# Shaping a minibinder against L-rhamnose mutarotase

Our target is L-rhamnose mutarotase from Deinococcus, possibly a single domain of it. The site is a helical surface and the proline-rich loop beside it. All structures and binding effects here are computed predictions, and none should be taken as an experimental result.

Target sequence: MQRIASVIRLRPEHRDEYLRLHANPWPEVMATLRRVGVSNYSIFLHGDTLFSYLEFHGNSWEEAQAEIARDPKTREWWTHTDPCQEPVPGARPGEWWSTMTPVFLLE

Our starting binder, 78 residues long: SKLDADVLLFMFQRKLFRARVQAEWKVRDRRAAARAARESGAASPESERRTRERIREIIREYEEFVRSSTPEYLSSLQ

The two are predicted to dock like this:
């Protein structure tokens, strides 16, 4: 099992849209995430920064992400969420969500 | 297959969209830094030229990314 935490900026002009989308998430998008082995998926907002955390129970996160992209409903969902976001300062070229380094775990 | 081609096209378009947004905020960041320098009296003709040069470089890097990404996408269809 992998713990994956990431950060991205929420564009202020799209804050209400982003919050509305996540208050009424699409069931097929959630079902796809569960099917590929994602659990305990949480998104937190502080200021204009979104923090996400998830647990992945599969063998390859890369393959899981490819399988998520095969879902047409998930791709439609991303057309609504992508415009609300932008990379954090210091993001690498092409990086959208920036993966965080784990620094402590208490099980 | 058609389904595979649809996924590849979507991911290619998404990649380009994300690169455009990244370039836009980099330019916004450089312009904001230049404005702050002018307001504090730290700006000079040299720093203004460097800002313009950096912005042109950001746009060029974005354009090069778009140009190199198209052959990669087309290759993936084979």
């Amino acid at each position: 099992m992998q713990r994956i935490a990431s950060v991205i900026r929420l564009r202020p002009e799209h804050r209400d849209e982003y919050l509305r989308l996540h208050a009424n998430p699409w069931p097929e998008v959630m079902a796809t995430l569960r099917r590929v082995g994602v659990s305990n998926y949480s998104i937190f907002l502080h200021g204009d920064t979104l923090f996400s955390y998830l647990e992945f129970h599969g063998n390859s996160w890369e393959e899981a992400q490819a399988e998520i992209a095969r879902d047409p409903k998930t791709r439609e969902w991303w057309t609504h969420t992508d415009p609300c976001q932008e990379p954090v300062p210091g993001a690498r070229p092409g990086e959208w969500w920036s993966t965080m380094t784990p620094v402590f775990l208490l099980e | 297959s058609k389904l595979d081609a649809d996924v590849l096209l979507f991911m290619f378009q998404r990649k380009l969209f994300r690169a455009r947004v990244q370039a836009e905020w980099k330019v916004r960041d450089r312009r904001a830094a230049a404005r702050a320098a002018r307001e504090s009296g730290a700006a000079s003709p040299e720093s203004e030229r460097r800002t313009r040069e950096r912005i042109r470089e950001i746009i060029r890097e974005y354009e090069e990314f778009v140009r190199s990404s198209t052959p990669e996408y087309l290759s993936s269809l084979q």

The binder's first helix lies along the site. Its Val7 and Phe10 rest on the target's helices, Arg14 and Arg18 pair with target Asp82, and Val21, Gln22, Trp25 and Arg28 meet the loop. We make each variant from the incumbent, the best design so far. Substitutions are always in the binder.

## 1. Met11→Tyr, Arg14→Tyr, Phe17→His

The predicted effect of these substitutions on affinity is strongly detrimental. The variant finds no reliable pose. Arg14 normally lies against target Trp78 and forms a salt bridge with Asp82, which tyrosine cannot do. But Phe17, on target Asp82, Pro83 and Trp96, changes too, as does Met11, so we cannot assign blame.

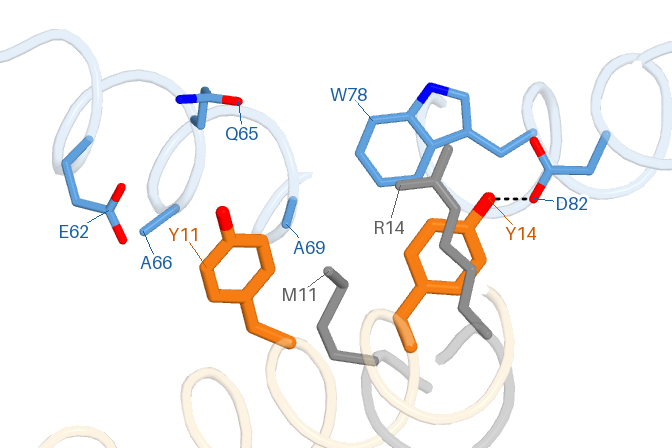
Arg14→Tyr and Met11→Tyr near target Ala69, Trp78 and Asp82, with old side chains gray, new ones orange and target residues blue. Here and below, any dashes link polar atoms that lie close in one sampled model; only those that persist from model to model count as bonds in the text.

## 2. Met11→Phe, Arg28→Leu

Set against the incumbent, this variant is a far weaker binder in the model. Its placement is uncertain. Met11 only grazes target Ala69 and Trp78, where a rigid ring may fit poorly, and leucine cannot keep Arg28's salt bridge to target Glu86. Either could matter.

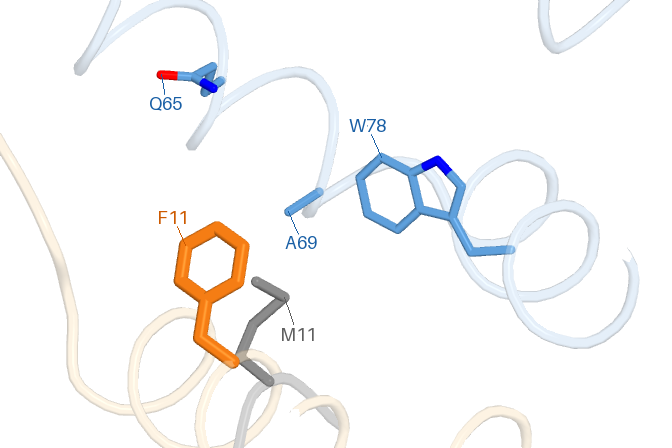
Met11→Phe beside target Gln65, Ala69 and Trp78.

## 3. Arg18→Gln, Gln22→Asn

The predicted outcome of this pair for target engagement is an improvement. Gln18 gives up the salt bridge to target Asp82 but stays on Trp96. The shorter Asn22 keeps target Pro87 while losing hydrogen bonds to the backbone of Arg92 and Gly94. Meanwhile, Glu61 and Phe65 on the binder's second helix settle onto target Pro93, which may outweigh those losses. We carry both substitutions forward.

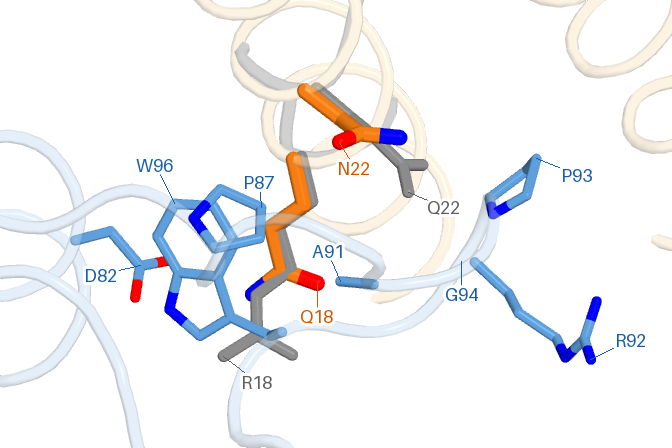
Gln22→Asn and Arg18→Gln with target Asp82, Pro87, Arg92, Gly94 and Trp96.

## 4. Asp6→Arg, Arg14→Gln, Gln18→Met

Our model estimates that these substitutions sharply diminish binding. No dependable pose emerges. Neutral glutamine cannot reproduce Arg14's charge pairing with target Asp82, and Arg6 may bring a positive charge near target Arg75. We cannot tell whether Met18 still meets target Trp96.

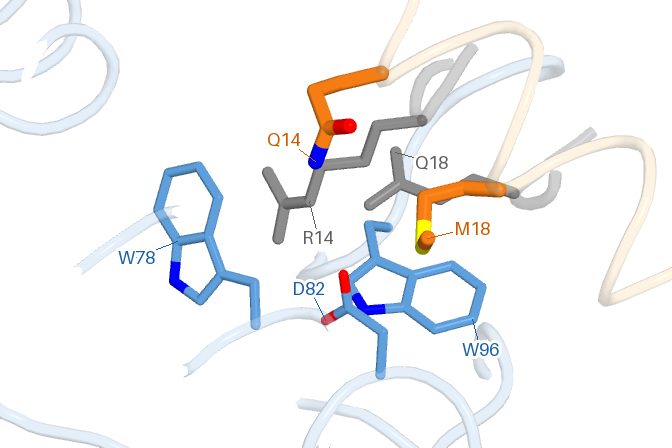
Arg14→Gln and Gln18→Met near target Trp78, Asp82 and Trp96.

## 5. Phe17→Ile

The expected effect on affinity is detrimental. Phe17 rests against target Asp82, whereas Ile17 makes no lasting contact, perhaps because its branched side chain has less reach. Binder Phe10 also leaves target Thr79, and a new salt bridge from binder Asp4 to target Arg70 does not appear to compensate.

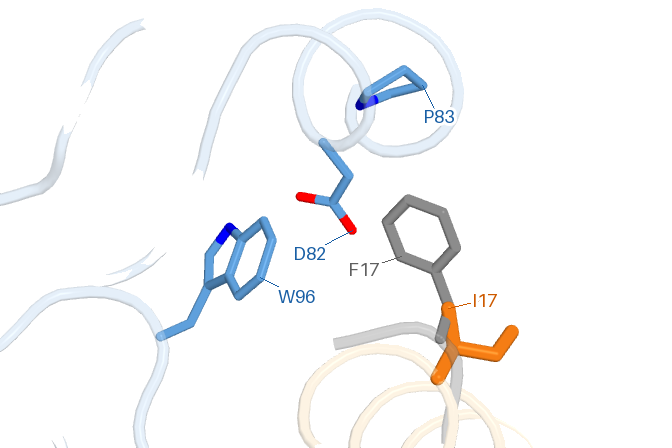
Phe17→Ile facing target Asp82, Pro83 and Trp96.

## 6. Arg14→Val, Gln18→Arg

This variant is predicted to bind far more weakly than the incumbent. The model cannot place it with confidence. Arg18 pairs with target Asp82 in the starting design, yet restoring it does not rescue a binder lacking Arg14. The two positions do not seem interchangeable.

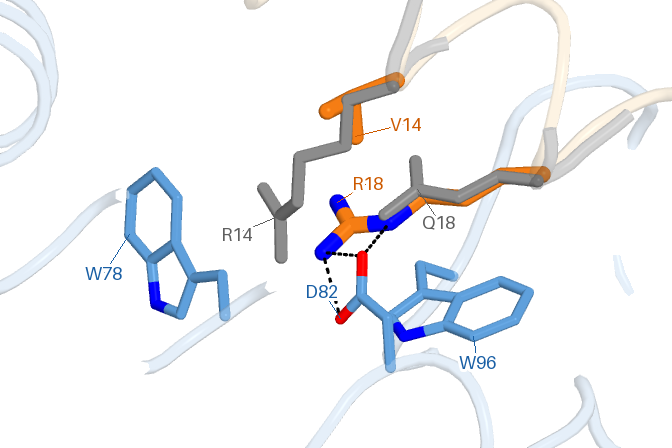
Gln18→Arg and Arg14→Val near target Trp78, Asp82 and Trp96.

## 7. Leu3→Tyr, Phe17→Asn

For target engagement, the computed outcome is a loss. Position 3 moves from target Arg70 to Ala66, and the small, polar Asn17 loses touch with target Asp82. Binder Phe10 again leaves target Thr79. The resemblance to variant 5 points toward position 17, though Tyr3 may contribute.

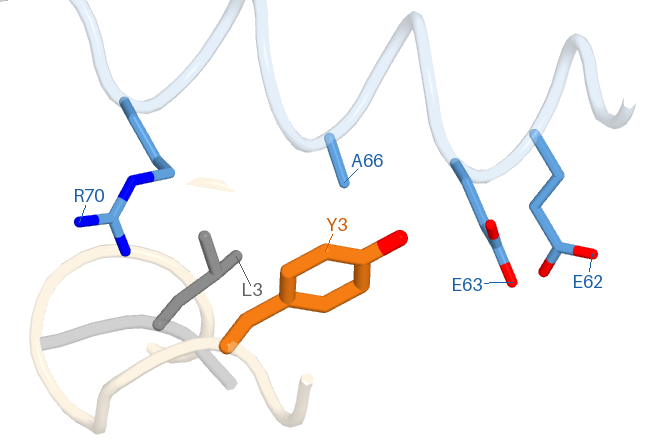
Leu3→Tyr among target Glu62, Glu63, Ala66 and Arg70.

## 8. Arg14→Asn, Phe17→Met, Glu61→Ser

By our model's estimate, this combination greatly diminishes binding. The pose is unresolved. The replaced side chains touch target Trp78, Asp82 and Pro93, so several supports change at once. Asparagine has neither arginine's length nor its charge.

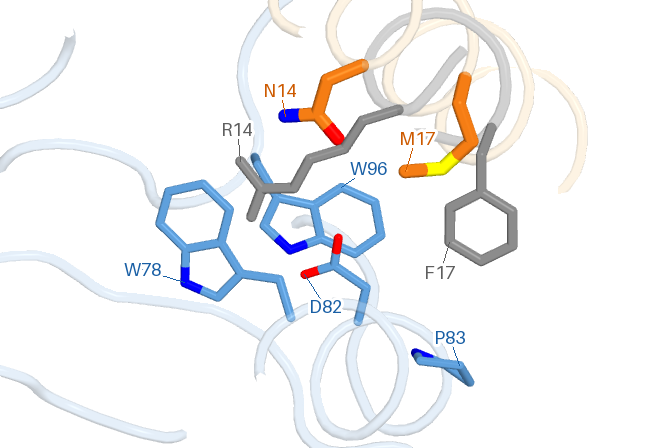
Arg14→Asn and Phe17→Met near target Trp78, Asp82, Pro83 and Trp96.

## 9. Met11→Leu

The predicted effect on affinity is beneficial. Met11 lies against target Ala69 and Trp78, while Leu11 keeps only Ala69. Farther along, binder Asn22 gains hydrogen bonds to the backbone of target Ala91 and Arg92. Leucine is compact and favors helices, so it may seat the whole helix better. Leu11 joins the incumbent.

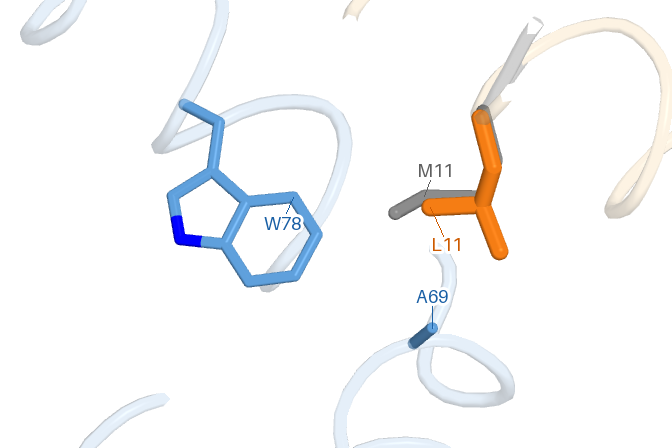
Met11→Leu beside target Ala69 and Trp78.

## 10. Leu3→Tyr, Arg14→Ala, Trp25→Val

Against the incumbent, we expect this variant to be a much weaker binder. Ala14 holds neither Trp78 nor Asp82 of the target. Val25 keeps target Glu86 but loses tryptophan's contacts with Pro87 and Pro89. Tyr3 adds a hydrogen bond to the backbone of target Glu63, apparently too little in return.

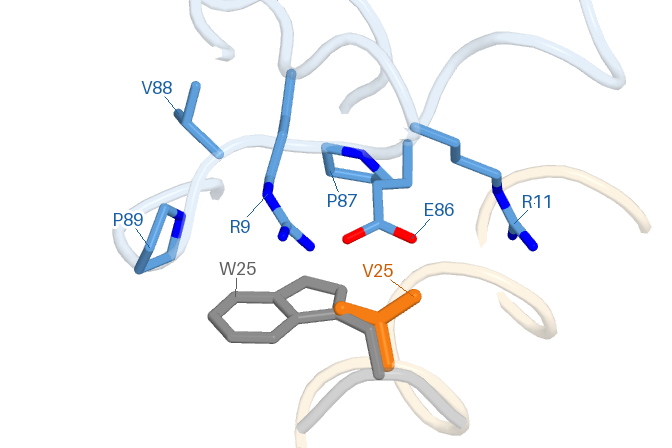
Trp25→Val by target Glu86, Pro87, Val88 and Pro89.

## 11. Arg14→Glu, Ala19→Phe

The modelled outcome for engagement is a large loss. There is no trustworthy pose to inspect. Glu14 would face target Asp82 with a like charge, and Phe19 adds bulk where alanine just brushes target Pro93.

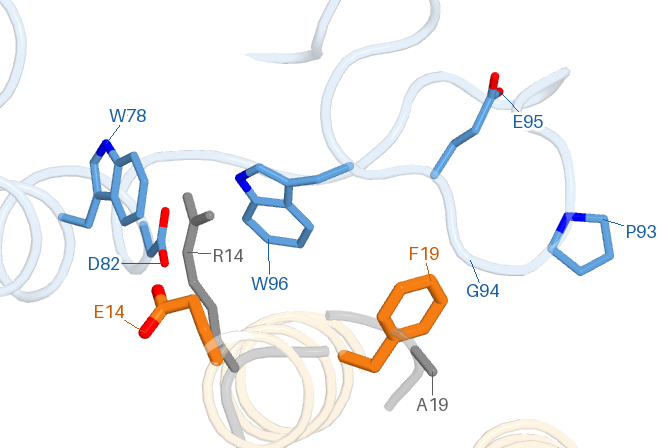
Arg14→Glu and Ala19→Phe near target Trp78, Asp82 and Pro93.

## 12. Lys15→His, Phe65→Ser

Our model estimates that this pair diminishes binding. His15, like lysine, only skims target Gly94. Phe65 covers target Pro93 and Gly94, which serine hardly reaches. The binder shifts and gains other contacts, including a hydrogen bond from its Gln18 to target Asp82. Aromatic rings sit well on proline, so the missing ring is the likelier cause.

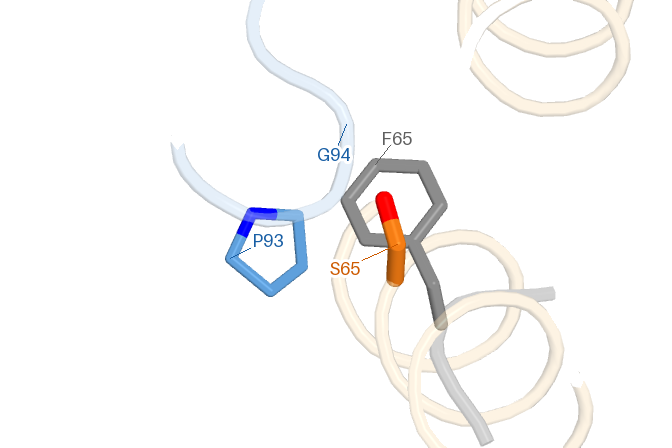
Phe65→Ser over target Pro93 and Gly94.

## 13. Val7→Ile, Val21→Lys

The computed effect on affinity is detrimental. Ile7 keeps target Ala69 and adds Arg70. Lys21 stays on target Trp96 but loses valine's contact with Glu86. Both Lys21 and binder Arg28 now sit near target Arg11, so repulsion between positive charges is a plausible explanation.

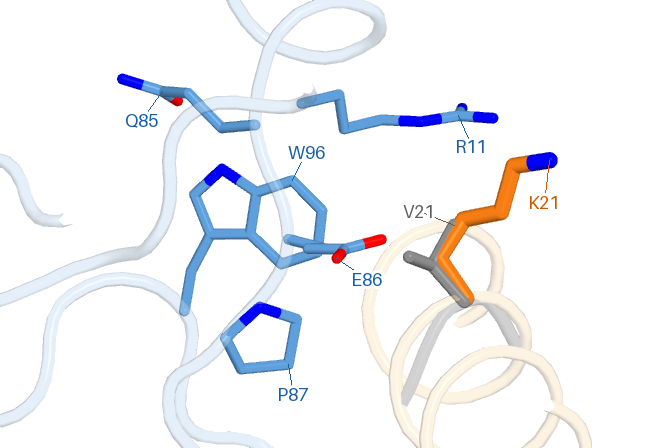
Val21→Lys near target Arg11, Glu86 and Trp96.

## 14. Ser1→Asp, Phe10→Tyr

Compared with the incumbent, this variant is a far weaker binder by prediction. Position 1 trades a hydrogen bond with target Glu63 for a backbone one with Arg70. Tyr10 stays on target Arg75 and Trp78 and hydrogen-bonds to Arg75's backbone, but loses Thr79. Far away, binder Trp25 leaves target Pro87 and binder Arg28 nears target Arg11. The added hydroxyl may displace the helix, though Asp1 could share responsibility.

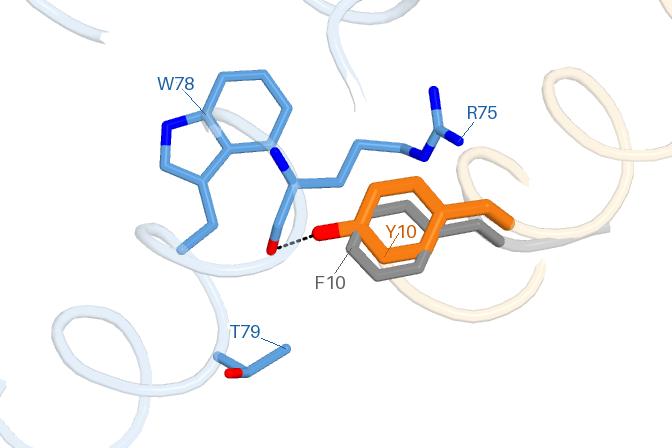
Phe10→Tyr against target Arg75, Trp78 and Thr79.

## 15. Arg14→Leu, Glu61→Tyr

The predicted outcome for engagement is a heavy loss. The model settles on no convincing pose. Leucine could in principle lie against target Trp78, but it offers Asp82 no charge. Tyr61 also alters a contact with target Pro93, clouding the comparison.

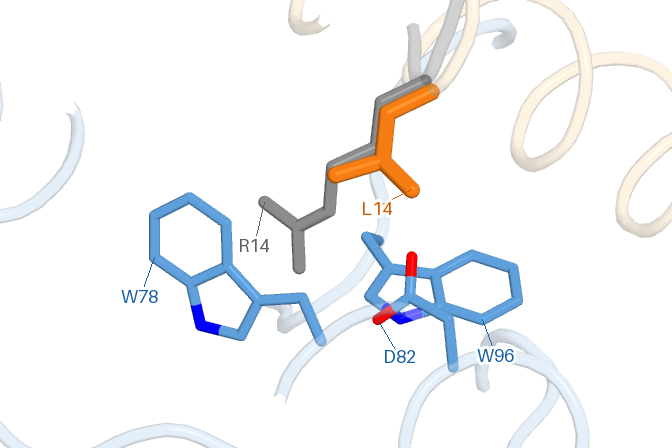
Arg14→Leu near target Trp78, Asp82 and Trp96.

## 16. Phe17→Tyr, Trp25→Met, Glu63→Arg

Our model estimates that these substitutions boost binding. Met25 keeps target Glu86 and Pro87 and reaches Val88, giving up Pro89 and a hydrogen bond to Pro87's backbone. Its flexible chain may follow the loop well. Tyr17 retains an aromatic ring and lightly touches target Arg11, Asp82 and Pro83. Binder position 63 has no stable contact before or after. The contacts do not clearly explain the gain, and we carry all three forward.

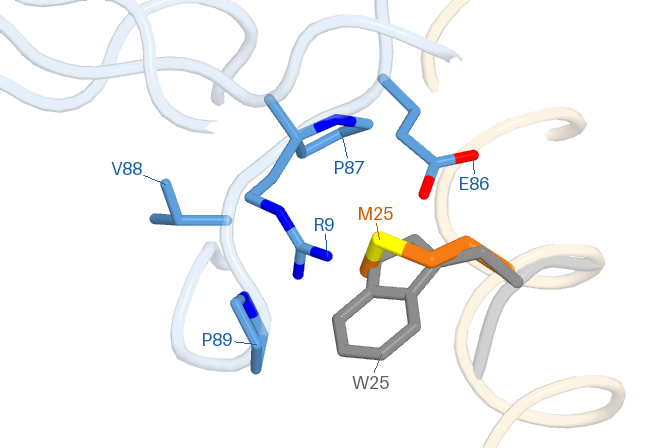
Trp25→Met along target Glu86, Pro87, Val88 and Pro89.

## 17. Val21→Trp

The expected effect on affinity is detrimental. Trp21 keeps valine's contacts with target Glu86 and Trp96 and adds Arg11, so lost contacts are not the explanation. Together with Lys21, this suggests that larger side chains reaching toward target Arg11 fit poorly.

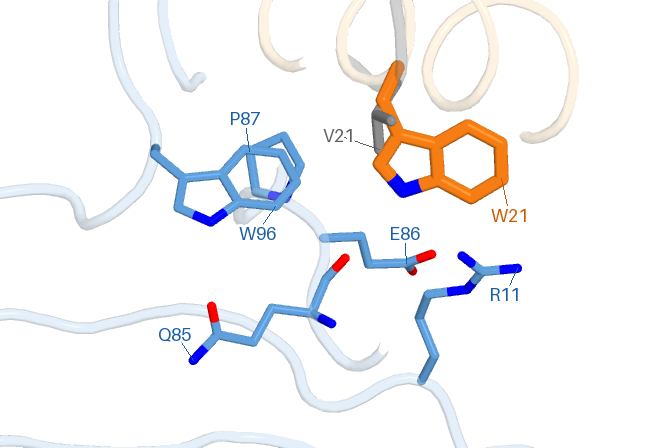
Val21→Trp among target Arg11, Glu86 and Trp96.

## 18. Arg14→Thr

Set against the incumbent, this variant is predicted to be a far weaker binder. Thr14 loses both target Trp78 and the salt bridge to Asp82. Binder Phe10 slips off target Thr79, despite a new salt bridge between binder Asp6 and target Arg75. Here position 14 changes alone, which supports its role in the earlier large losses.

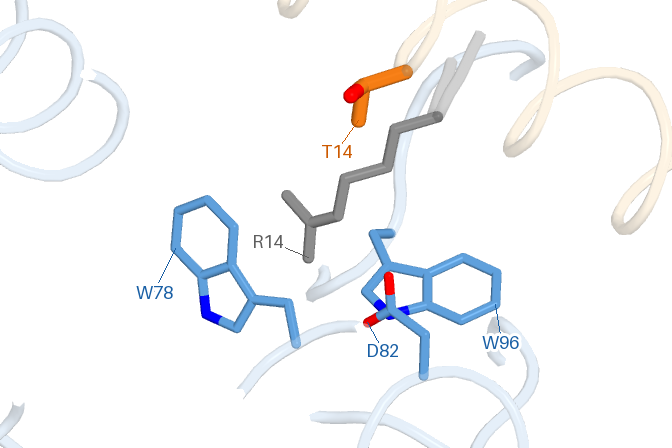
Arg14→Thr facing target Trp78, Asp82 and Trp96.

## What this target wants

The best design is variant 16, carrying Met11→Leu, Phe17→Tyr, Arg18→Gln, Gln22→Asn, Trp25→Met and Glu63→Arg. It is predicted to bind far better than the start, with a confidently modelled interface.

Final sequence: SKLDADVLLFLFQRKLYQARVNAEMKVRDRRAAARAARESGAASPESERRTRERIREIIREYREFVRSSTPEYLSSLQ

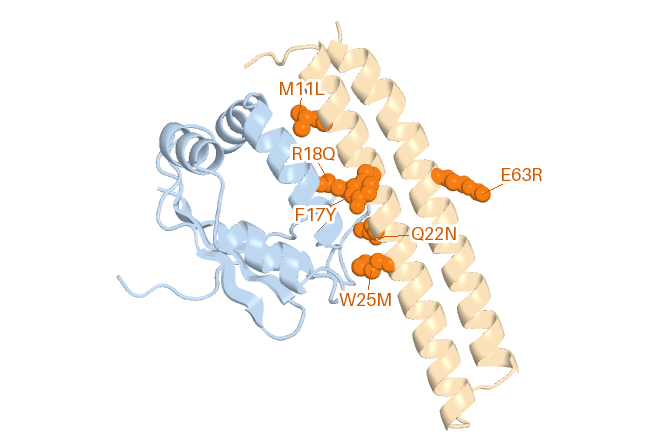
The final complex, with the target pale blue, the binder pale orange and side chains that differ from the start as orange spheres.

Above all, the predictions favor arginine at binder position 14, long enough to lie against target Trp78 and charged to pair with Asp82. Every variant replacing it fares far worse. Around it they favor nonpolar side chains: Phe10 on target Arg75, Trp78 and Thr79, and Val7 and Leu11 on Ala69. Position 17 seems to prefer phenylalanine or tyrosine, although its contacts are light.

Along the target's loop, the favored binder has neutral Gln18 on Trp96, small Val21 on Glu86 and Trp96, and Asn22 bonding to Arg92's backbone. Its Met25 lies on Glu86 through Val88, Arg28 pairs with Glu86, and Phe65 covers Pro93 and Gly94. Most of these preferences come from combined substitutions and remain tentative.

The predictions argue against bulk or positive charge at position 21 and, less firmly, against a hydroxyl on Phe10 or a small residue at 65. Extra contacts elsewhere have not made up for disturbing these positions.